Scientist: A phenylalanine on one of the target's strands sits against two helices of this 83-residue minibinder. The target is myelin protein zero-like 1 like, from Percomorphaceae, possibly a single domain.

Target: VTNAFPDTILSFLFSHQTVTGPACAITIYADSEVIVQNGTTAVLRCTFDSSEVVTKATSVSWTFQSNQPDSFGFILYFSDGKAYPGQEEFKHRVQFVGDINKKDASIQLSPAQFSDNGTFFCDVKNPPDVSGTQGRTELRVVQK

Starting binder: QDALWALLILLRQFKRVFLRRGKVSEKNFENMYNIVNLMEDNPVLREEYEKFYDRIPDTKDKDEILRIIDEFIEFVEEEEAKQ

This is the structural model for those sequences.
Amino acid sequence: VTNAFPDTILSFLFSHQTVTGPACAITIYADSEVIVQNGTTAVLRCTFDSSEVVTKATSVSWTFQSNQPDSFGFILYFSDGKAYPGQEEFKHRVQFVGDINKKDASIQLSPAQFSDNGTFFCDVKNPPDVSGTQGRTELRVVQK
Amino acid sequence: QDALWALLILLRQFKRVFLRRGKVSEKNFENMYNIVNLMEDNPVLREEYEKFYDRIPDTKDKDEILRIIDEFIEFVEEEEAKQ
């Protein structure tokens, strides 16, 4: 094999591609459904796999979509080790309970209310891993 | 900074709700504005969000609303890419 550049460049490109390519996608693990009684605590789990270590650039976004009315909102944003609660309806009831250094971005909602019925979405960015399917959890709040 | 990415997530949700319902609601604007407020050190974004917010209630043309949403999404995508 004449190996001045052809195979060496391809090997370099393959090595570079495997470090930065599709294997950098984040996989998110969340419960498909959580059922809790009104007034109790709901834990919304979100853990992730990433080929990269967690850094100060690691970010988590929790959003909510209500089915009735069909509305949406920002629940919590986590970045640089700090959690920023969002809309007023959740502001004093939401808490980041995960450990980002263990790739756990779970939140707690306490007390759970009937207005919390809907879909909760967890998104994670852990650069250079910048894509992945959202975690999706249906929360059902029922009467005691 | 990284809140631009979270805003894109919310904007994509906003677009999906609009496509499904054919209209926007004041509540959904208020809920989205909460993430914009986290970016207090980005006055250009805040100004562009206010333009976006002001344009949508002034029209009932759904194609125009969708265009306004897509223009703001593109703006935020460009800003996020600069980081």
């Amino acid at each position: 094999v004449t190996n001045a550049f052809p195979d060496t460049i391809l090997s370099f490109l393959f090595s570079h591609q495997t470090v930065t390519g599709p294997a950098c996608a984040i996989t998110i693990y969340a419960d498909s459904e959580v059922i809790v009684q009104n007034g109790t605590t709901a834990v919304l789990r979100c853990t992730f796999d990433s080929s990269e270590v967690v850094t100060k650039a690691t970010s988590v976004s929790w959003t909510f979509q209500s089915n009735q009315p069909d509305s949406f909102g920002f629940i919590l944003y986590f970045s640089d080790g700090k959690a920023y609660p969002g809309q007023e309806e959740f502001k004093h009831r939401v808490q980041f309970v995960g450990d980002i250094n263990k790739k756990d971005a779970s939140i707690q909602l306490s007390p759970a209310q009937f207005s919390d019925n809907g879909t909760f979405f967890c998104d994670v960015k852990n650069p250079p891993d910048v894509s992945g399917t959202q975690g999706r959890t249906e929360l059902r709040v029922v009467q005691k | 900074q990284d809140a631009l990415w979270a805003l894109l997530i919310l904007l994509r949700q906003f677009k999906r709700v609009f496509l499904r319902r054919g209209k926007v609601s004041e509540k959904n604007f208020e809920n989205m504005y909460n993430i914009v407020n986290l970016m207090e050190d980005n006055p250009v974004l805040r100004e562009e969000y206010e333009k976006f917010y002001d344009r949508i209630p002034d029209t009932k043309d759904k194609d125009e609303i969708l265009r306004i949403i897509d223009e703001f999404i593109e703006f935020v995508e460009e800003e996020e890419a600069k980081q």

Colleague: That is the target's Phe72, which shares a face with Phe74 and Tyr77. Every structure and change in binding here is computed, with nothing measured at the bench.

Scientist: Does F14A with N28L weaken the interaction?

Colleague: Yes, the predicted interaction weakens sharply, leaving no reliable pose. The binder's Phe14 and Asn28 both touch target Phe72, and Asn28 hydrogen-bonds to its backbone. Leucine's side chain cannot do that, though either swap could be responsible.

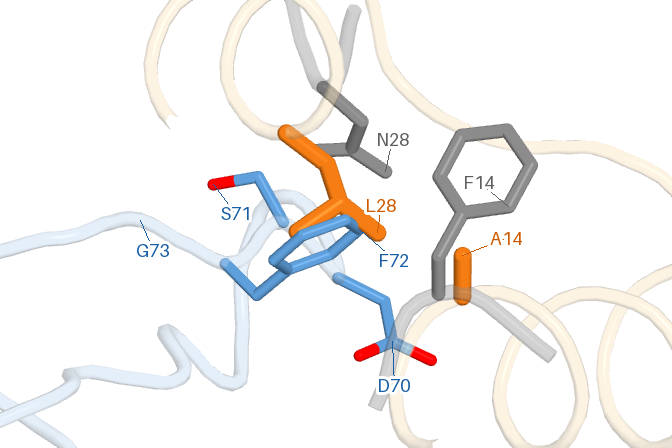
F14A and N28L overlaid on the earlier pose near target Phe72, with old side chains gray, new ones orange and target residues blue. Only one of the repeated predictions is pictured each time, with dashes for its possible hydrogen bonds; the discussion ignores those that don't recur across predictions.

Scientist: How does Q13M look for binding?

Colleague: Promising: predicted binding improves. The binder's Gln13 hydrogen-bonds to target Thr63 and touches Phe72. Methionine gives up the bond but touches both and reaches Gln65 and Phe121. That flexible, nonpolar contact seems to outweigh losing both this bond and binder Asn28's. The variant becomes the parent sequence, the best so far.

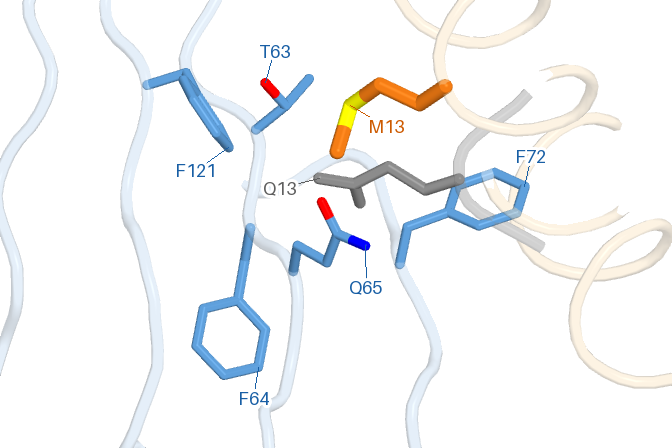
Q13M among target Thr63, Gln65, Phe72 and Phe121.

Scientist: Which direction does binding move with D2S, A3P and N28E?

Colleague: Upward, in the prediction. Binder position 2 loses its backbone hydrogen bond to target Tyr77, while Pro3 stays against Tyr77 and Glu28 against Phe72. The binder's Trp5 gains a hydrogen bond to target Ser59, and its Asn31 one to the Phe74 backbone. No single swap can be credited, and all three carry forward.

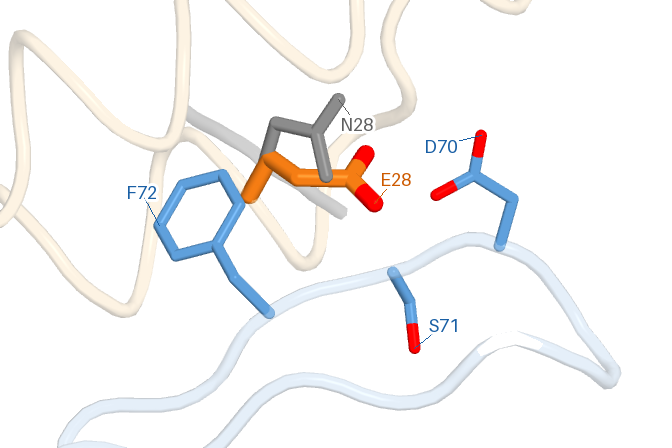
N28E beside target Ser71 and Phe72.

Scientist: Do I9T, F14L and R20L weaken binding?

Colleague: Yes, severely in the model, which finds no trustworthy pose. The binder's Ile9 touches target Asp123, its Phe14 touches Phe72, and its Arg20 forms a salt bridge with Asp70. Leucine cannot supply that charge, but the swaps aren't separated.

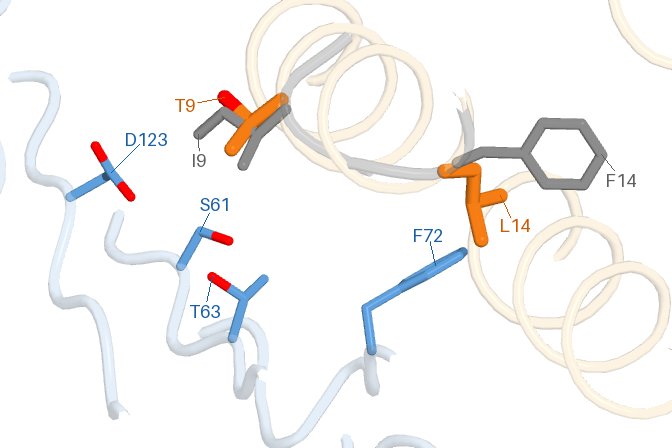
I9T and F14L overlaid on the earlier pose near target Phe72 and Asp123.

Scientist: Does the E28F, N31K variant bind better or worse than the parent sequence?

Colleague: Far worse, by prediction, with no dependable placement. The binder's Glu28 lies against target Phe72, and its Asn31 hydrogen-bonds to Gln87 and the backbones of Phe72 and Phe74. Larger side chains may not fit so near the strand.

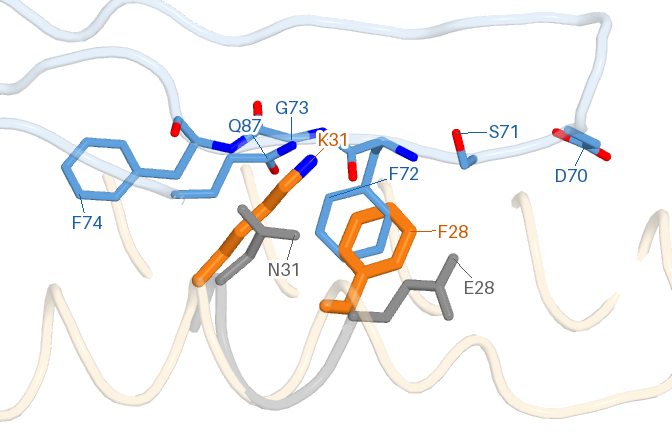
E28F and N31K overlaid on the earlier pose along target Phe72, Gly73 and Phe74.

Scientist: Is N31S an upgrade?

Colleague: No, it's a predicted sideways move. Serine loses the bond to target Phe72 but keeps those to Phe74 and Gln87, so a small polar group apparently suffices. The parent sequence keeps Asn31.

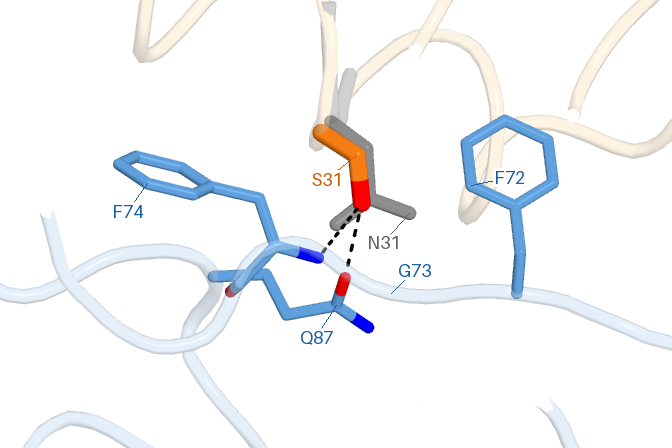
N31S beside target Phe74 and Gln87.

Scientist: Does L38F weaken the interaction?

Colleague: Yes, the modelled interaction weakens greatly and the pose becomes uncertain. The binder's Leu38 rests against target Tyr77 and Tyr84. An aromatic ring might seem a natural partner for them, but it is probably too bulky or rigid here.

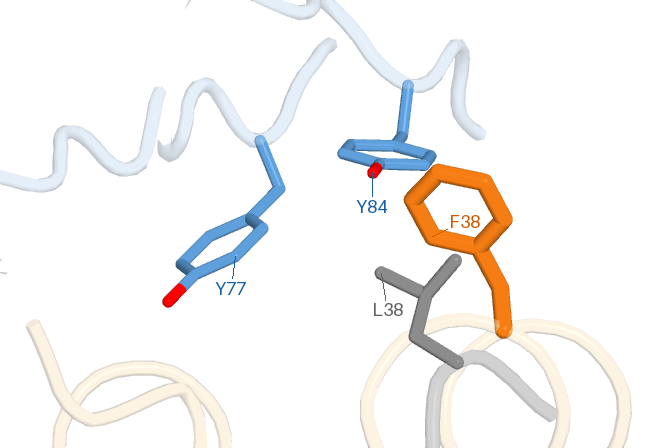
L38F overlaid on the earlier pose near target Tyr77 and Tyr84.

Scientist: How do Q1M, W5Q and N31T look?

Colleague: Very poor; predicted binding collapses, with no credible pose. The binder's Gln1 touches target Ala57 and Lys125, and Asn31 supplies those hydrogen bonds. Its Trp5 spans target Ser59 through Ser61, Tyr77, and Asp123 through Lys125. Glutamine could hardly cover that surface, though the other swaps may contribute.

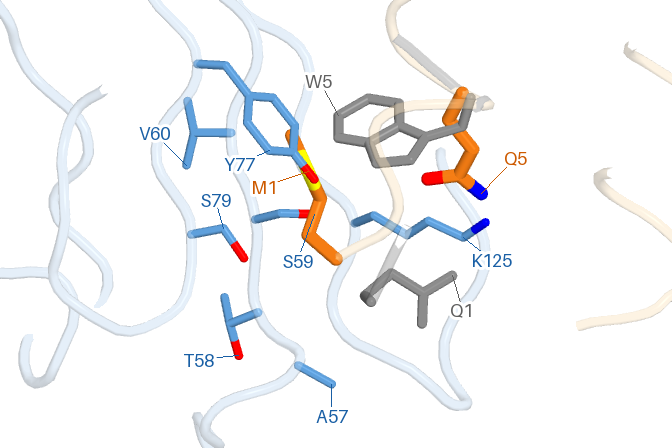
Q1M and W5Q overlaid on the earlier pose near target Ala57, Ser59, Tyr77 and Lys125.

Scientist: Which way does binding move with F14A and N31S?

Colleague: Upward, as computed. The binder's Ala14 still touches target Phe72, Ser31 keeps the Phe74 and Gln87 bonds, and Glu28 gains a hydrogen bond to the Phe72 backbone. Since N31S alone is neutral, the gain points to F14A, at least alongside serine. Perhaps less bulk lets the helices settle around Phe72. That also casts suspicion on N28L in the first variant, although the background differs. Both swaps join the parent sequence.

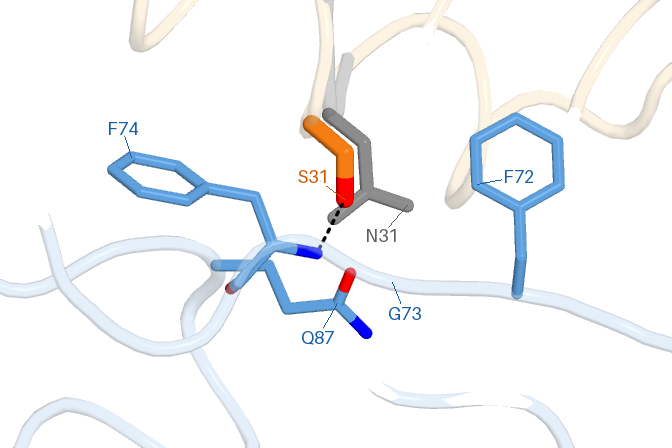
N31S beside target Gly73, Phe74 and Gln87.

Scientist: Do I9T, N34L and I68L weaken binding?

Colleague: No, predicted binding looks unaffected. The binder's Thr9 loses target Asp123 and only grazes Thr63 and Gln134. Its Leu34 keeps touching Phe74 but gives up asparagine's hydrogen bond to the Gly86 backbone. Binder position 68 makes no lasting contact either way. The lost contacts seem dispensable, and the parent sequence stands.

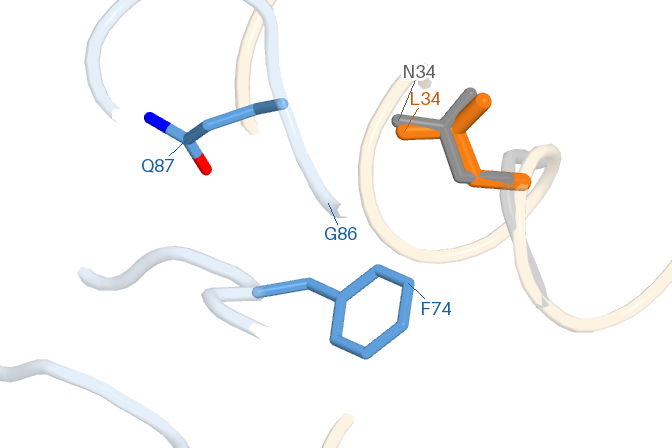
N34L near target Phe74 and Gly86.

Scientist: Is the W5Y, A6P, I35V variant better or worse?

Colleague: Much worse; expected binding drops. The binder's Tyr5 hydrogen-bonds to target Asp123 but loses Ser59 through Ser61 and Tyr77. Pro6 touches target Ser61 and Tyr77, though proline can strain a helix, and Val35 keeps Phe74. The shrunken footprint at position 5 is a suspect.

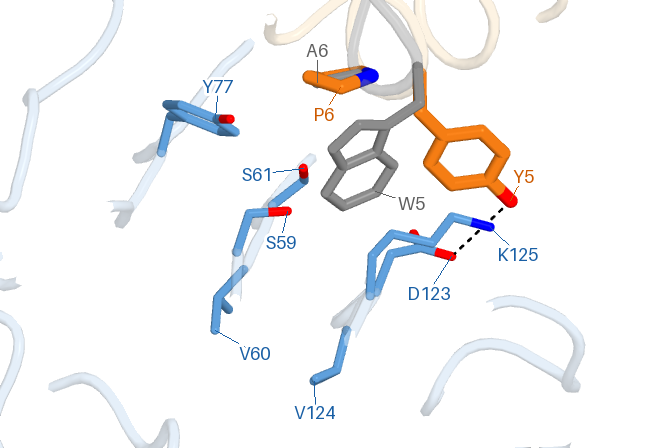
W5Y and A6P near target Ser59, Tyr77 and Asp123.

Scientist: Is R20D with R21K an upgrade?

Colleague: No, it's a large predicted downgrade. The binder's Arg20 pairs with target Asp70, whereas aspartate puts negative beside negative. Lys21 still touches Asp70 but loses arginine's hydrogen bond to its backbone. Either change could matter.

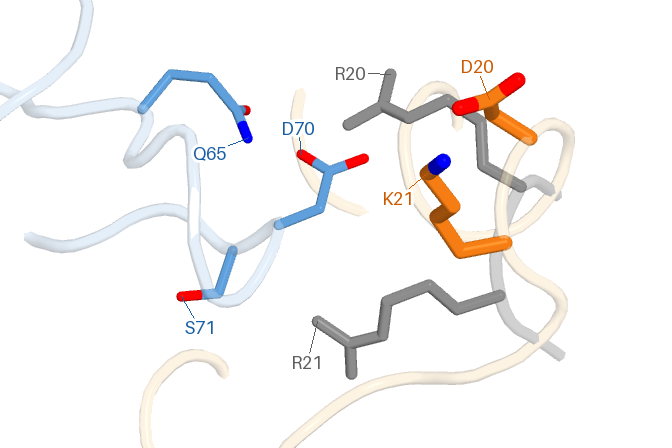
R20D and R21K near target Asp70.

Scientist: Does W5Y with E30K weaken the interaction?

Colleague: Yes, heavily in the prediction. The binder's Tyr5 retains only target Lys125. Its Glu30 touches Gln87 and hydrogen-bonds to the Glu88 backbone, despite their like charges. Lysine might be expected to attract Glu88, yet it makes no stable contact.

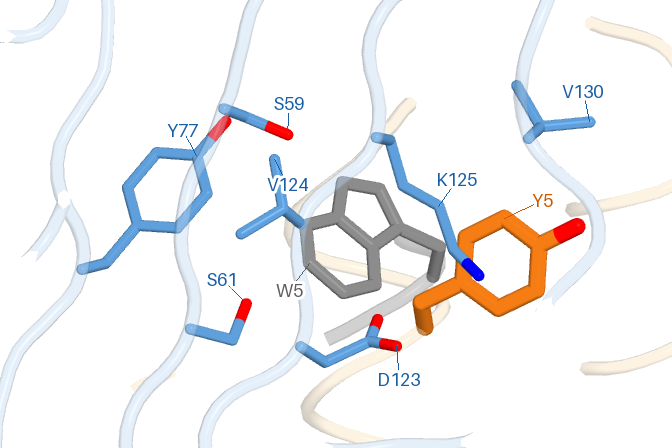
W5Y near target Ser59, Tyr77 and Lys125.

Scientist: How does W5Y look alone?

Colleague: Poor; modelled binding deteriorates steeply. Tyrosine keeps only target Asp123 and Lys125, and the binder's Ala6 comes off Tyr77. Tryptophan's larger double ring appears necessary to span this patch and hydrogen-bond to Ser59. This swap could by itself explain both earlier losses involving it.

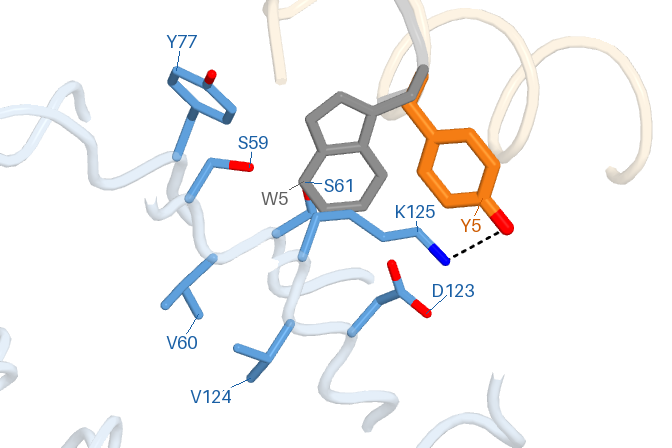
W5Y among target Ser59, Ser61, Tyr77, Asp123 and Lys125.

Scientist: Where does binding go with W5Y and E47R?

Colleague: Far downward, by prediction. The binder's Tyr5 hydrogen-bonds to target Asp123, but again leaves Ser59 and Tyr77. Binder position 47 stays out of contact with either side chain and offers no rescue.

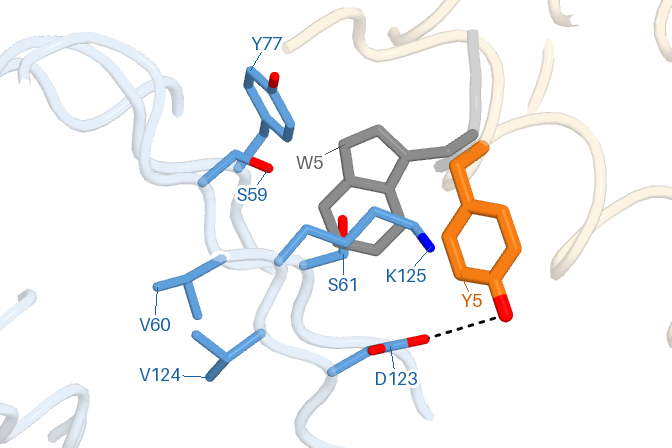
W5Y beside target Tyr77, Asp123 and Lys125.

Scientist: Do R21L and M32R weaken binding?

Colleague: Yes, drastically in the model, with no convincing pose. Leucine cannot reproduce binder Arg21's hydrogen bond to the target's Asp70 backbone. The binder's Met32 only brushes Phe72, but a charge there might disturb the binder's own packing. The two effects can't be separated.

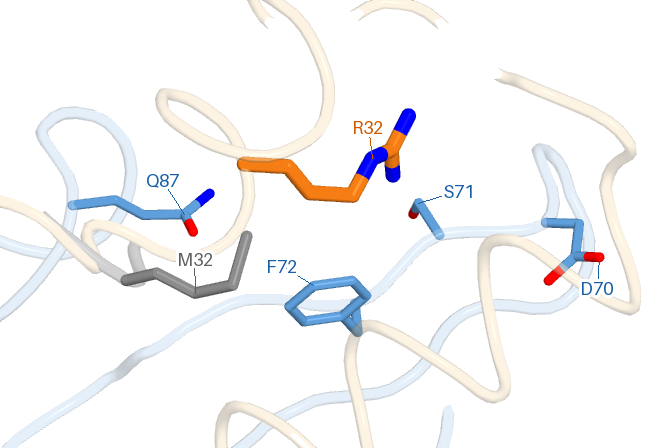
M32R overlaid on the earlier pose near target Phe72 and Gln87.

Scientist: Is the S25T variant better or worse?

Colleague: Neither; predicted binding is about the same. This binder loop position has no persistent target contact before or after, so the extra methyl presumably matters little. The swap isn't kept.

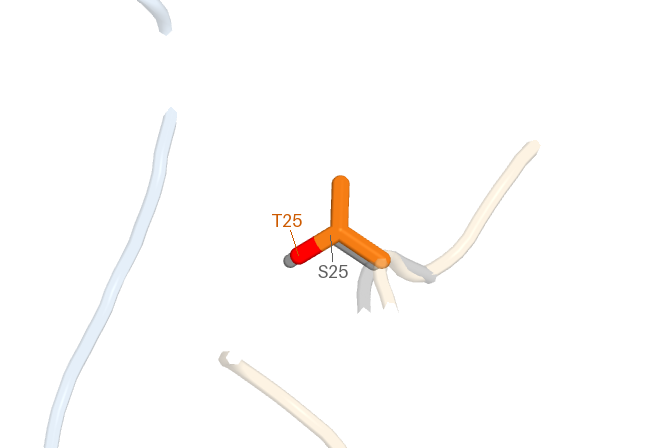
S25T, with no target residue close enough to be drawn.

Scientist: Is I35V an upgrade?

Colleague: No, the prediction is level. Valine, one carbon smaller, still touches target Phe74, which seems to be enough. The parent sequence keeps Ile35.

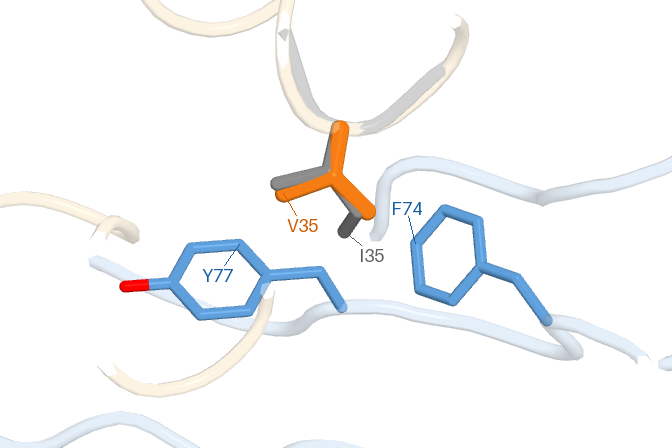
I35V near target Phe74 and Tyr77.

Scientist: Does E28F alone weaken the interaction?

Colleague: Yes, the predicted loss is large. Phenylalanine still touches target Phe72, but loses glutamate's hydrogen bond to that backbone and its contact with Ser71. The binder's Arg20 also loses target Asp70, and its Trp5 loses Tyr77 and the Ser59 bond. The ring seems to shift the binder, and new contacts elsewhere don't compensate.

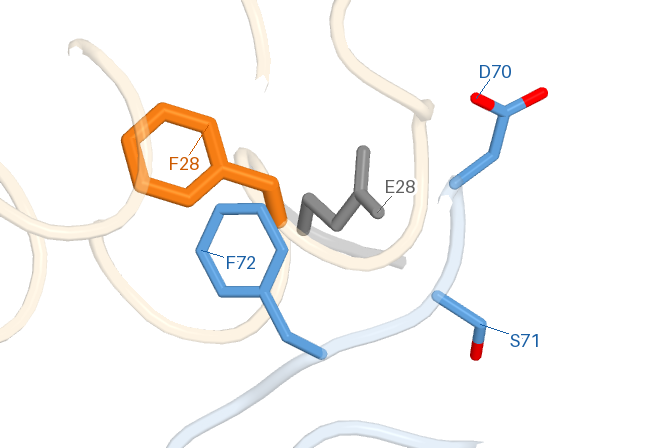
E28F beside target Asp70, Ser71 and Phe72.

Scientist: Which design is best overall?

Colleague: The one carrying D2S, A3P, Q13M, F14A, N28E and N31S. It is predicted to bind far better than the start, with a confidently modelled interface.

Final binder: QSPLWALLILLRMAKRVFLRRGKVSEKEFESMYNIVNLMEDNPVLREEYEKFYDRIPDTKDKDEILRIIDEFIEFVEEEEAKQ

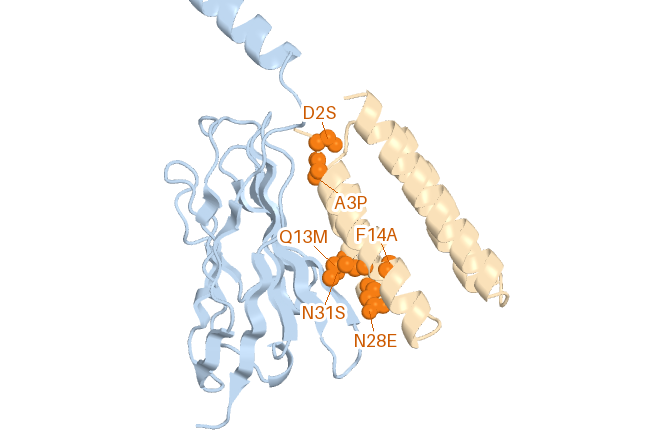
The final complex, with the target pale blue, the binder pale orange and side chains that differ from the start as orange spheres.

Scientist: What does this target want from a binder?

Colleague: On the binder's first helix, the predictions favor tryptophan at 5, spanning target Ser59, Tyr77 and Lys125. They favor methionine at 13, reaching target Phe121, and a small residue at 14 beside Phe72, at least with serine at 31. Arginines at 20 and 21 suit target Asp70, though neither is changed alone.

On the second helix, they favor polar side chains that hydrogen-bond to the target's exposed backbone: glutamate at 28, and serine or asparagine at 31. Modest aliphatic residues suit its aromatic rings, with isoleucine or valine at 35 against Phe74 and leucine at 38 against Tyr77 and Tyr84. Binder positions 9, 25, 34 and 68 tolerate some change. The predictions argue against tyrosine at 5, phenylalanine at 28 or 38, and probably a negative charge facing target Asp70.